# A nanobody on the flavoprotein NrdI: questions and answers at the interface

## The two chains

Target, the ribonucleotide reductase assembly flavoprotein NrdI from Lactobacillales: MNLLYISISGNVRSFAKRIQQLSESKHQENPSFPIIQGKEIHDNSSVVQETEPYVVVVPTYLEGGNGIDSGDQEILTESLGDYLDDQTDRTLCLGIIGSGNKNFAHQYCLTAKQYAKRFNLPFLADFELRGNAKEIETIYLMIADLWQETHKIN

Binder, a nanobody, as it stands at the start: EVQLVESGGGLVQPGGSLRLSCAASGFTSIYYTIAWFRQAPGKEREGVSGIRLDSGSTYYADSVKGRFTISSDNAKNTVYLQMNSLRPEDTAVYYCARYGLIPVESIFDFEPLYWGKGTLVTVSS

The predicted pose of the binder on its target:
Amino acid sequence: MNLLYISISGNVRSFAKRIQQLSESKHQENPSFPIIQGKEIHDNSSVVQETEPYVVVVPTYLEGGNGIDSGDQEILTESLGDYLDDQTDRTLCLGIIGSGNKNFAHQYCLTAKQYAKRFNLPFLADFELRGNAKEIETIYLMIADLWQETHKIN
Amino acid sequence: EVQLVESGGGLVQPGGSLRLSCAASGFTSIYYTIAWFRQAPGKEREGVSGIRLDSGSTYYADSVKGRFTISSDNAKNTVYLQMNSLRPEDTAVYYCARYGLIPVESIFDFEPLYWGKGTLVTVSS
Repeated sequence: MNLLYISISGNVRSFAKRIQQLSESKHQENPSFPIIQGKEIHDNSSVVQETEPYVVVVPTYLEGGNGIDSGDQEILTESLGDYLDDQTDRTLCLGIIGSGNKNFAHQYCLTAKQYAKRFNLPFLADFELRGNAKEIETIYLMIADLWQETHKIN
Repeated sequence: EVQLVESGGGLVQPGGSLRLSCAASGFTSIYYTIAWFRQAPGKEREGVSGIRLDSGSTYYADSVKGRFTISSDNAKNTVYLQMNSLRPEDTAVYYCARYGLIPVESIFDFEPLYWGKGTLVTVSS
């Protein structure tokens, strides 16, 4: 299963690498656990139609606003939004995961919340910055359940 | 197969109590949130309460605080809604719904992953 992400400061890239490593370990112990493959989206990435289930991880970078009204503008991460917008069938996307910084109060994970509403996709989970070991494990187990629910693997 | 099955609905007099159950099957982890919604005839579906199973964190709509209590029995994969001091305006079809790992106070702003089929609660004198 793919994990599509964009990373500005390296936090999301670190999360993607560590959850992939955990998934490989879990799969080795029990093949019913999916392997997660990170797919980094850059400004120059060609749009490819996704053919297997995936999740999306997006960090929050905003210009303006206060997280309460409509003044919050996404910056730096637009290429991921454009990639999703160009998907003909988004039913393979299981949902959006946010990386945030709780010091930004109402703007915490706001880009992920905006994506969930914009694309009519589930908001699945949140984590701070690069995510700690607990966040990696709990988010992986949630994704694994969701993947198994959609794949008929018993 | 993921299934959410509500039970415990029925007819009750004002001031009475009911306990709803949401039985979840088709998955084994506790890394998700269950919410209760309700829809009265001619009205939009509204959030009632939610519980995040891994932390035990709970949330209640203002209209039900102090009267309704949400709880879980993780060993049985079941979430309960204890409804006390029922009023005629609580009459609705009650649905349970499943979310991922988002804060319980945010769940009513987003669409759930799965819906149950509903159980009818009628509060009438």

Residues are numbered sequentially along each chain as shown. Every structure and every shift in binding described here was predicted by computation; none was confirmed by measurement.

## The site

Where does the nanobody sit? In the model it covers a target loop, Asn120 to Leu124, the strand residues Ala125 and Asp126 beside it, and helix faces that include Lys113, Thr138 to Met142, and Asp145 to Thr150. The middle is largely greasy. The edges carry charge: Lys113 and Lys117 on one side, Asp126, Asp145 and Glu149 elsewhere.

What does the binder bring? Mostly CDR3. Its Leu101 bonds backbone to backbone with target Leu124 and reaches the helix, while Arg98 forms a salt bridge with Glu149. CDR1 adds Tyr31, which lies against Thr138, Leu141 and Met142.

Each round below tests edits against the baseline, the best design so far.

## CDR3 along the Asn120 to Asp126 stretch

Round 1. Is S29N/I102F/F110L likely to be harmful to binding? Residue 29 is in CDR1; 102 and 110 are in CDR3.

Result: Yes, the prediction is a large loss, and the starting design remains the baseline. There, Ser29 hydrogen-bonds to Asp145, Ile102 rests on Phe123 and Leu124, and Phe110 covers Lys113, Ala116, Lys117 and Phe123. The variant yields no pose worth trusting, so its new contacts can't be read. The changes in side-chain size may upset the fit, but the three edits can't be separated.

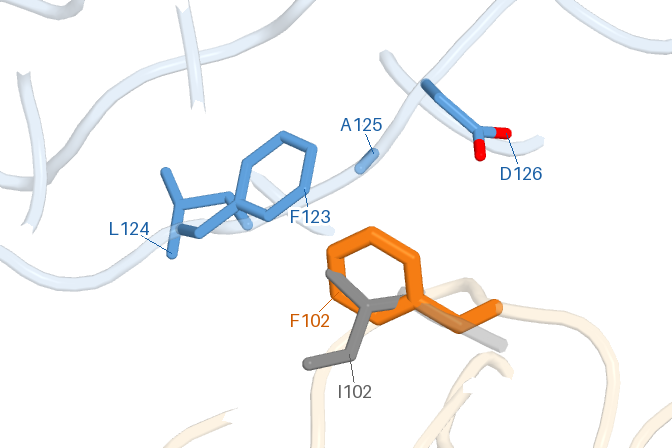
I102F in close-up, with the old side chain gray, the new one orange, and target residues Phe123, Leu124, Ala125 and Asp126 blue. The close-ups each come from a single predicted structure, whose polar contacts are dashed; the text counts only contacts that most of the models share.

Round 2. In which direction does E111K, late in CDR3, push binding?

Result: Upward, by prediction, and Lys111 joins the baseline. This edit is alone, so the gain is its own. Glu111 only grazes target Asn120; Lys111 does the same and also grazes Pro122. Such faint contacts explain little. The plain difference is charge, and a positive side chain may suit a target surface with several acidic residues.

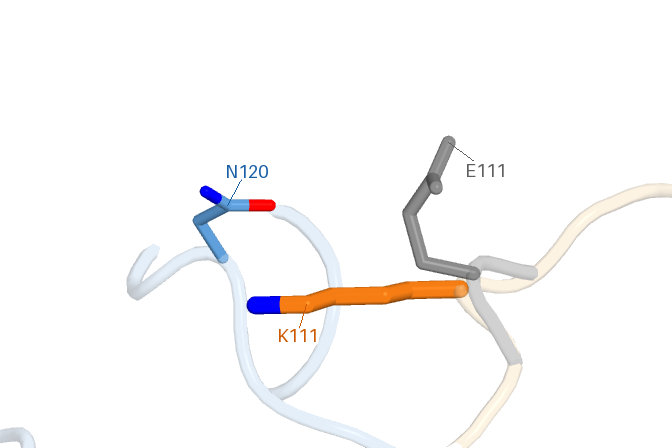
E111K in close-up, with target residue Asn120.

Round 3. Is the F27D/L101F variant predicted to bind the target more strongly? Residue 27 is in CDR1 and 101 in CDR3.

Result: No, it is predicted to bind much more weakly, and the baseline stands. Phe27 grazes Glu149, whereas Asp27 has no steady contact. Phe101 keeps the backbone bond with Leu124, adds one with Asp126, and trades Thr138 and Met142 for Glu135 and Ile139. Nearby, Ser29 and Thr28 lose their hydrogen bonds to Asp145, though Tyr31 gains one. A negative Asp27 probably sits badly near acidic Glu149, but Phe101 may share the blame.

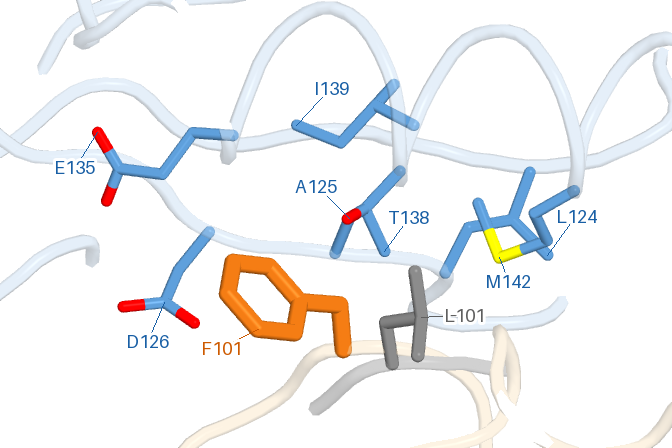
L101F in close-up, with target residues Leu124, Ala125, Asp126, Glu135, Thr138, Ile139 and Met142.

Round 4. What is the impact of G100A/S106T, both in CDR3, on the binding strength of this binder?

Result: Predicted binding strength increases, and both edits enter the baseline. Gly100 merely grazes Leu124 and Met142; Ala100 rests firmly on both. Residue 106 grazes Lys113 before and after. The extra methyl group at 100 likely fills a small greasy gap, although the pair was tested together.

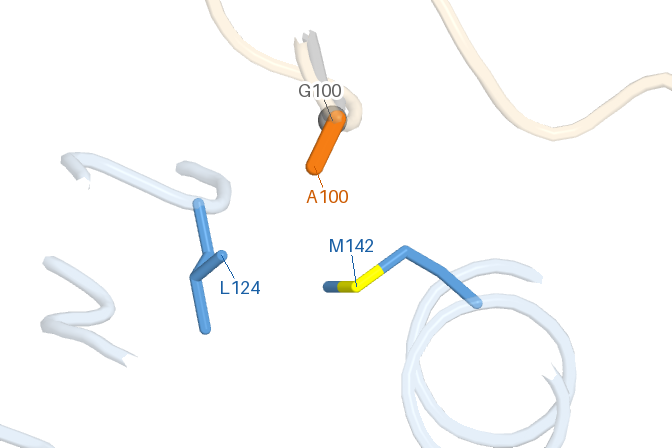
G100A in close-up, with target residues Leu124 and Met142.

## The Lys113 patch and the Asp145 edge

Round 5. Is T28S/F110Y likely to be harmful to binding? The first edit is in CDR1, the second in CDR3.

Result: Yes, likely harmful, so the baseline is unchanged. Ser28 gains only a graze of Asp145. Tyr110 stays on Lys113, Lys117 and Phe123 but leaves Ala116. That small loss hardly accounts for the result, and the contacts don't show which edit matters.

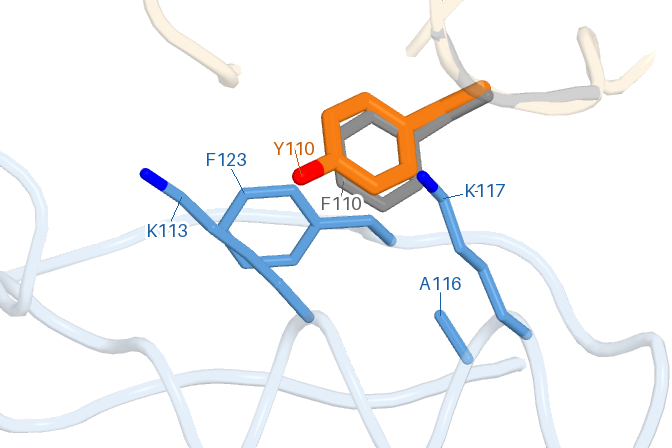
F110Y in close-up, with target residues Lys113, Ala116, Lys117 and Phe123.

Round 6. In which direction does S29G/I102H/L113Y push binding? Residue 29 is in CDR1, the others in CDR3.

Result: Downward, by prediction, and the baseline holds. Gly29 gives up the hydrogen bond to Asp145. His102 keeps Phe123 but loses Leu124. Tyr113 actually gains: Leu113 touches only Pro122, while Tyr113 also meets Leu124 and Leu146 and bonds to the backbone of Leu94. Added contacts don't guarantee better predicted binding. The more polar His102 may suit this greasy spot poorly, but no edit is isolated.

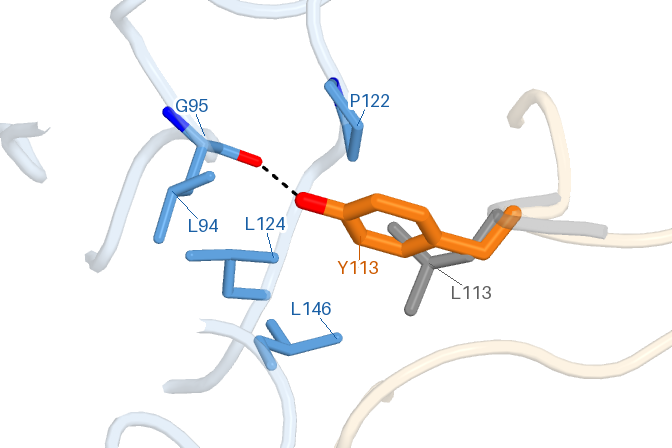
L113Y in close-up, with target residues Leu94, Gly95, Pro122, Leu124 and Leu146.

Round 7. Is the P103D/F110R variant, changed twice in CDR3, predicted to bind the target more strongly?

Result: No, it is predicted to bind far more weakly, and the baseline stays. Pro103 rests on Asp126; Asp103 puts a second negative charge beside it, despite a new salt bridge with target Lys102. Arg110 keeps Lys113 and Phe123 but sets positive against positive at Lys113, and loses Ala116 and Lys117. Repulsion between like charges is the likely reason, at either position or both.

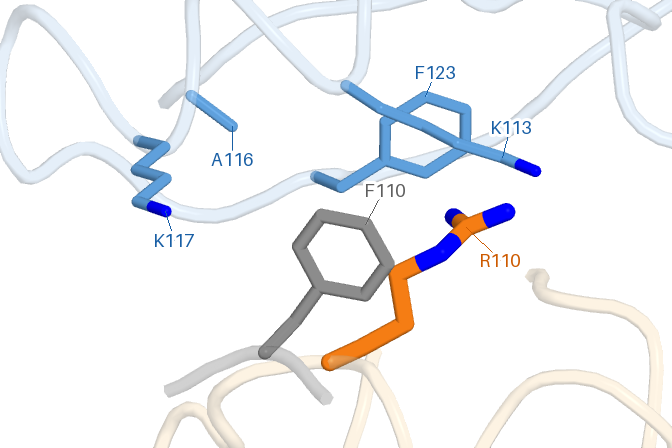
F110R in close-up, with target residues Lys113, Ala116, Lys117 and Phe123.

Round 8. What is the impact of S29G/A100G/K111E on binding strength? One edit is in CDR1 and two are in CDR3.

Result: Predicted binding strength decreases, and the baseline keeps Ser29, Ala100 and Lys111. Gly29 only grazes Asp145, where Ser29 hydrogen-bonds. Gly100 slips back to grazing Leu124 and Met142. Lys111 now bonds to the backbone of Asn120, and Glu111 has no steady contact. Losing the methyl group and the positive charge fits the fall, though the shares are unknown.

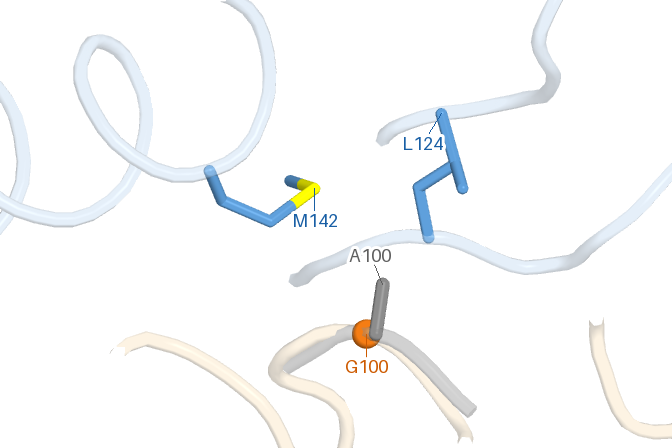
A100G in close-up, with target residues Leu124 and Met142.

## The Phe123 and Asp126 contacts

Round 9. Is S29G/Y99F/I102P likely to be harmful to binding? Residue 29 is in CDR1; 99 and 102 are in CDR3.

Result: No, likely beneficial, and all three edits enter the baseline. Gly29 again drops to grazing Asp145, and residue 99 has no steady contact either way. Pro102 keeps Phe123 but leaves Leu124, while neighboring Pro103 now reaches Phe123 too. Leu101 loses Ala125 and Thr138. On balance contacts are lost, so they don't explain the predicted gain.

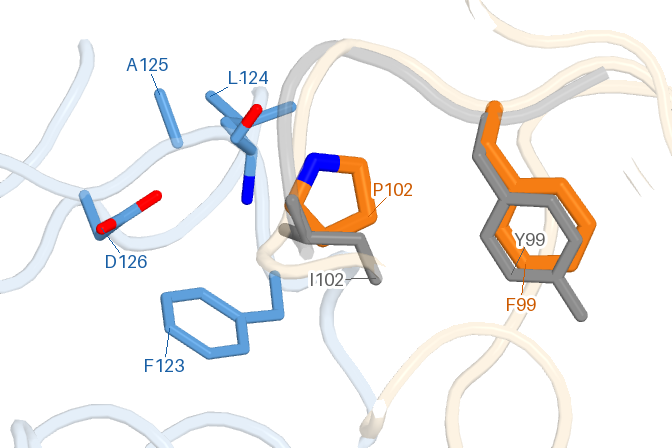
I102P and Y99F in close-up, with target residues Phe123, Leu124, Ala125 and Asp126.

Round 10. In which direction does R52K/R98K/P103S push binding? Residue 52 is in CDR2, the others in CDR3.

Result: Nowhere, by prediction; it stays put, and the baseline is kept. Lys52 loses a graze of Thr138. Lys98 holds the salt bridge with Glu149 just as Arg98 does, since both are positive. Ser103 gives up Phe123 but hydrogen-bonds to Asp126 through both backbone and side chain. Those polar gains may offset the lost greasy contact.

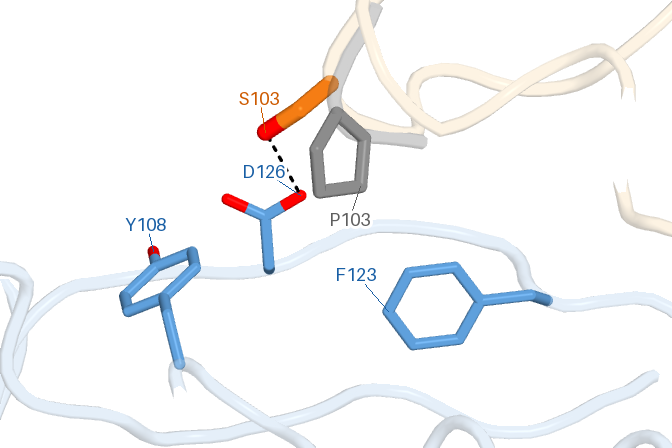
P103S in close-up, with target residues Tyr108, Phe123 and Asp126.

## The Thr138 to Met142 helix face and its surroundings

Round 11. Is the Y31L/L101W variant predicted to bind the target more strongly? Residue 31 is in CDR1 and 101 in CDR3.

Result: No, it is predicted to bind far more weakly, and the baseline stands. Tyr31 lies across Thr138, Leu141 and Met142; Leu31 only grazes Thr138. Trp101 keeps the backbone bond with Leu124 but swaps Met142 for Thr138. The smaller Leu31 probably leaves the helix face poorly covered, though Trp101 may hurt as well.

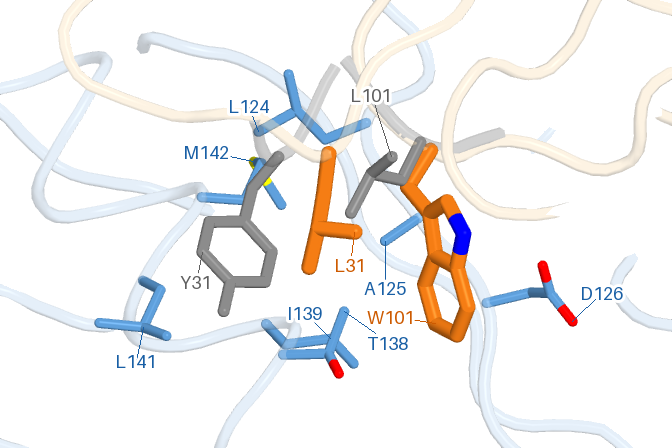
L101W and Y31L in close-up, with target residues Leu124, Ala125, Asp126, Thr138, Ile139, Leu141 and Met142.

Round 12. What is the impact of A100G/P102I/K111E, all in CDR3, on binding strength?

Result: Predicted binding strength decreases sharply, and the baseline is untouched. Ile102 touches more than Pro102 does, adding Leu124 and Ala125 to Phe123. Against that, Gly100 only grazes its neighbors, and Glu111 loses the bond to the backbone of Asn120. Phe27 also leaves Glu149. Loss of the positive charge at 111 may contribute, but the edits can't be separated.

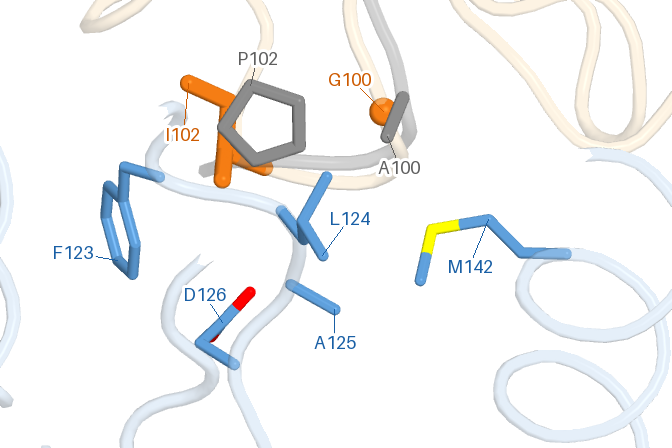
P102I and A100G in close-up, with target residues Phe123, Leu124, Ala125, Asp126 and Met142.

Round 13. Is A100G/L101G/L113D, again all in CDR3, likely to be harmful to binding?

Result: Yes, likely very harmful, and the baseline remains. In it, Ala100 rests on Leu124 and Met142, Leu101 on Met142, and Leu113 on Pro122 and Leu146. No reliable pose emerges for the variant. Two greasy side chains are stripped away and a charge replaces a third, which likely undoes much of the core.

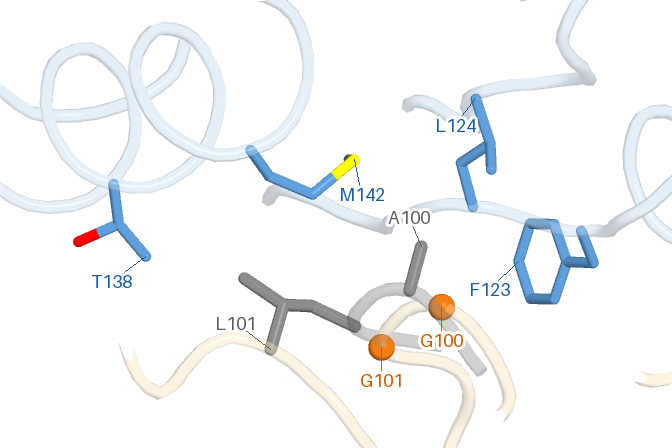
L101G and A100G in close-up, with target residues Phe123, Leu124, Thr138 and Met142.

Round 14. In which direction does Y31K/R52S/L101V push binding? The edits fall in CDR1, CDR2 and CDR3, in that order.

Result: Strongly downward, by prediction, so the baseline holds. Tyr31 covers the helix face, Arg52 only grazes Thr138, and Leu101 touches Met142 while bonding to the backbone of Leu124. The variant's pose is too uncertain to read. A charged Lys31 is probably a poor match for Leu141 and Met142, but the smaller Val101 could matter too.

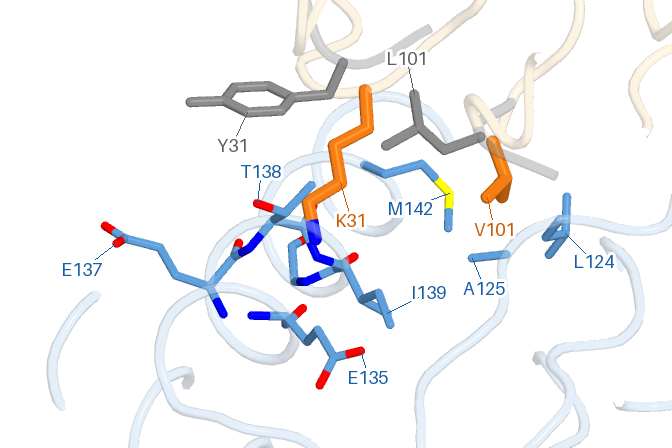
L101V and Y31K, laid onto the earlier design's pose, with target residues Leu124, Ala125, Glu135, Glu137, Thr138, Ile139, Tyr140 and Met142.

Round 15. Is the F27L/Y31G/L113F variant predicted to bind the target more strongly? The first two edits are in CDR1, the third in CDR3.

Result: No, it is predicted to bind more weakly, and the baseline is kept. Leu27 only grazes Glu149, and Gly31 only grazes Met142. Phe113 keeps Pro122 and Leu146 and adds Leu124, without rescuing the variant. Gly31 has no side chain to cover the helix, a likely part of the loss.

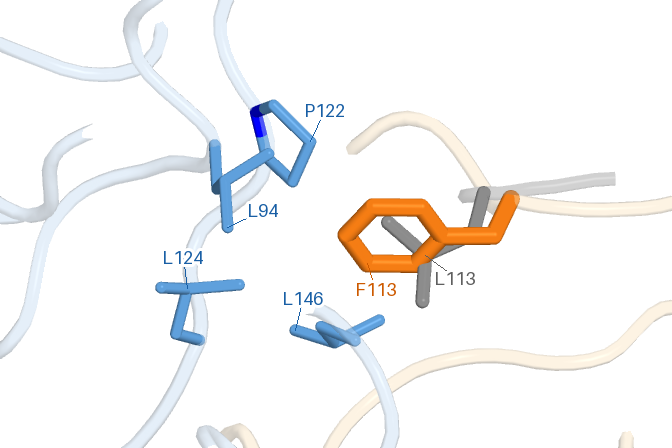
L113F in close-up, with target residues Leu94, Pro122, Leu124 and Leu146.

## The Glu149 bridge and the Lys113 patch

Round 16. What is the impact of L53I/R98K/F110Y on binding strength? Residue 53 is in CDR2, the others in CDR3.

Result: Predicted binding strength increases, and all three edits join the baseline. Residue 53 has no steady contact before or after. Lys98 keeps the salt bridge with Glu149. Tyr110 holds Lys113 and Phe123 but leaves Ala116 and Lys117. Hydrogen bonds from Asp109 to Lys117 and from Tyr114 to Glu149 also vanish, so the contacts don't explain the gain.

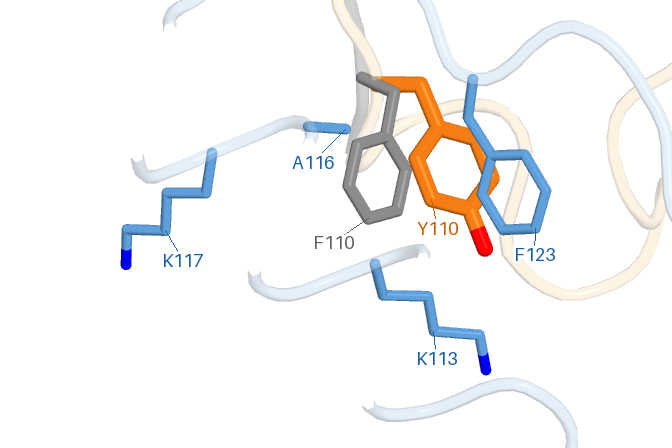
F110Y in close-up, with target residues Lys113, Ala116, Lys117 and Phe123.

## The finished design

Which design is best overall? The one left by round 16, predicted to bind far more strongly than the start: EVQLVESGGGLVQPGGSLRLSCAASGFTGIYYTIAWFRQAPGKEREGVSGIRIDSGSTYYADSVKGRFTISSDNAKNTVYLQMNSLRPEDTAVYYCAKFALPPVETIFDYKPLYWGKGTLVTVSS

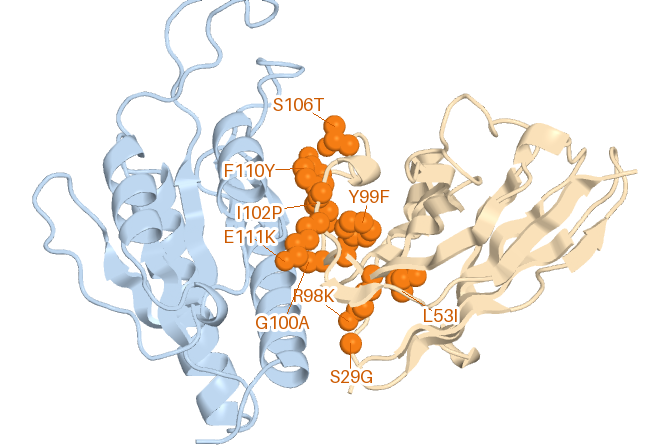
The whole final complex, target pale blue and binder pale orange, with side chains that differ from the start as orange spheres.

## What this target wants from a binder

Which positions carry the interface? The predictions favor a greasy center in CDR3. Leu101 should stay: Phe, Trp, Gly and Val all appear in much weaker variants, though always with other edits. Ala100 looks better than Gly, and Leu113 better than Tyr, Phe or Asp, with the same caution. At 102, Pro is favored over Ile, for reasons the contacts don't reveal.

What covers the helix? Tyr31, a large aromatic; Leu, Lys and Gly each come with a predicted loss. Phe27 beside Glu149 is also worth keeping.

Where does charge help? Lys111 has the clearest support, having been tested alone. At 98, either Lys or Arg bridges Glu149. At 110, an aromatic side chain suits Lys113 and Phe123; Tyr appears in one weaker and one stronger variant, so its own effect is open. So is that of Gly29.

What should be avoided? Negative side chains near Asp126 or Glu149, a positive one against Lys113, and small or charged replacements in the greasy center. A longer contact list is no guarantee either: several variants gain contacts and are still predicted to bind more weakly.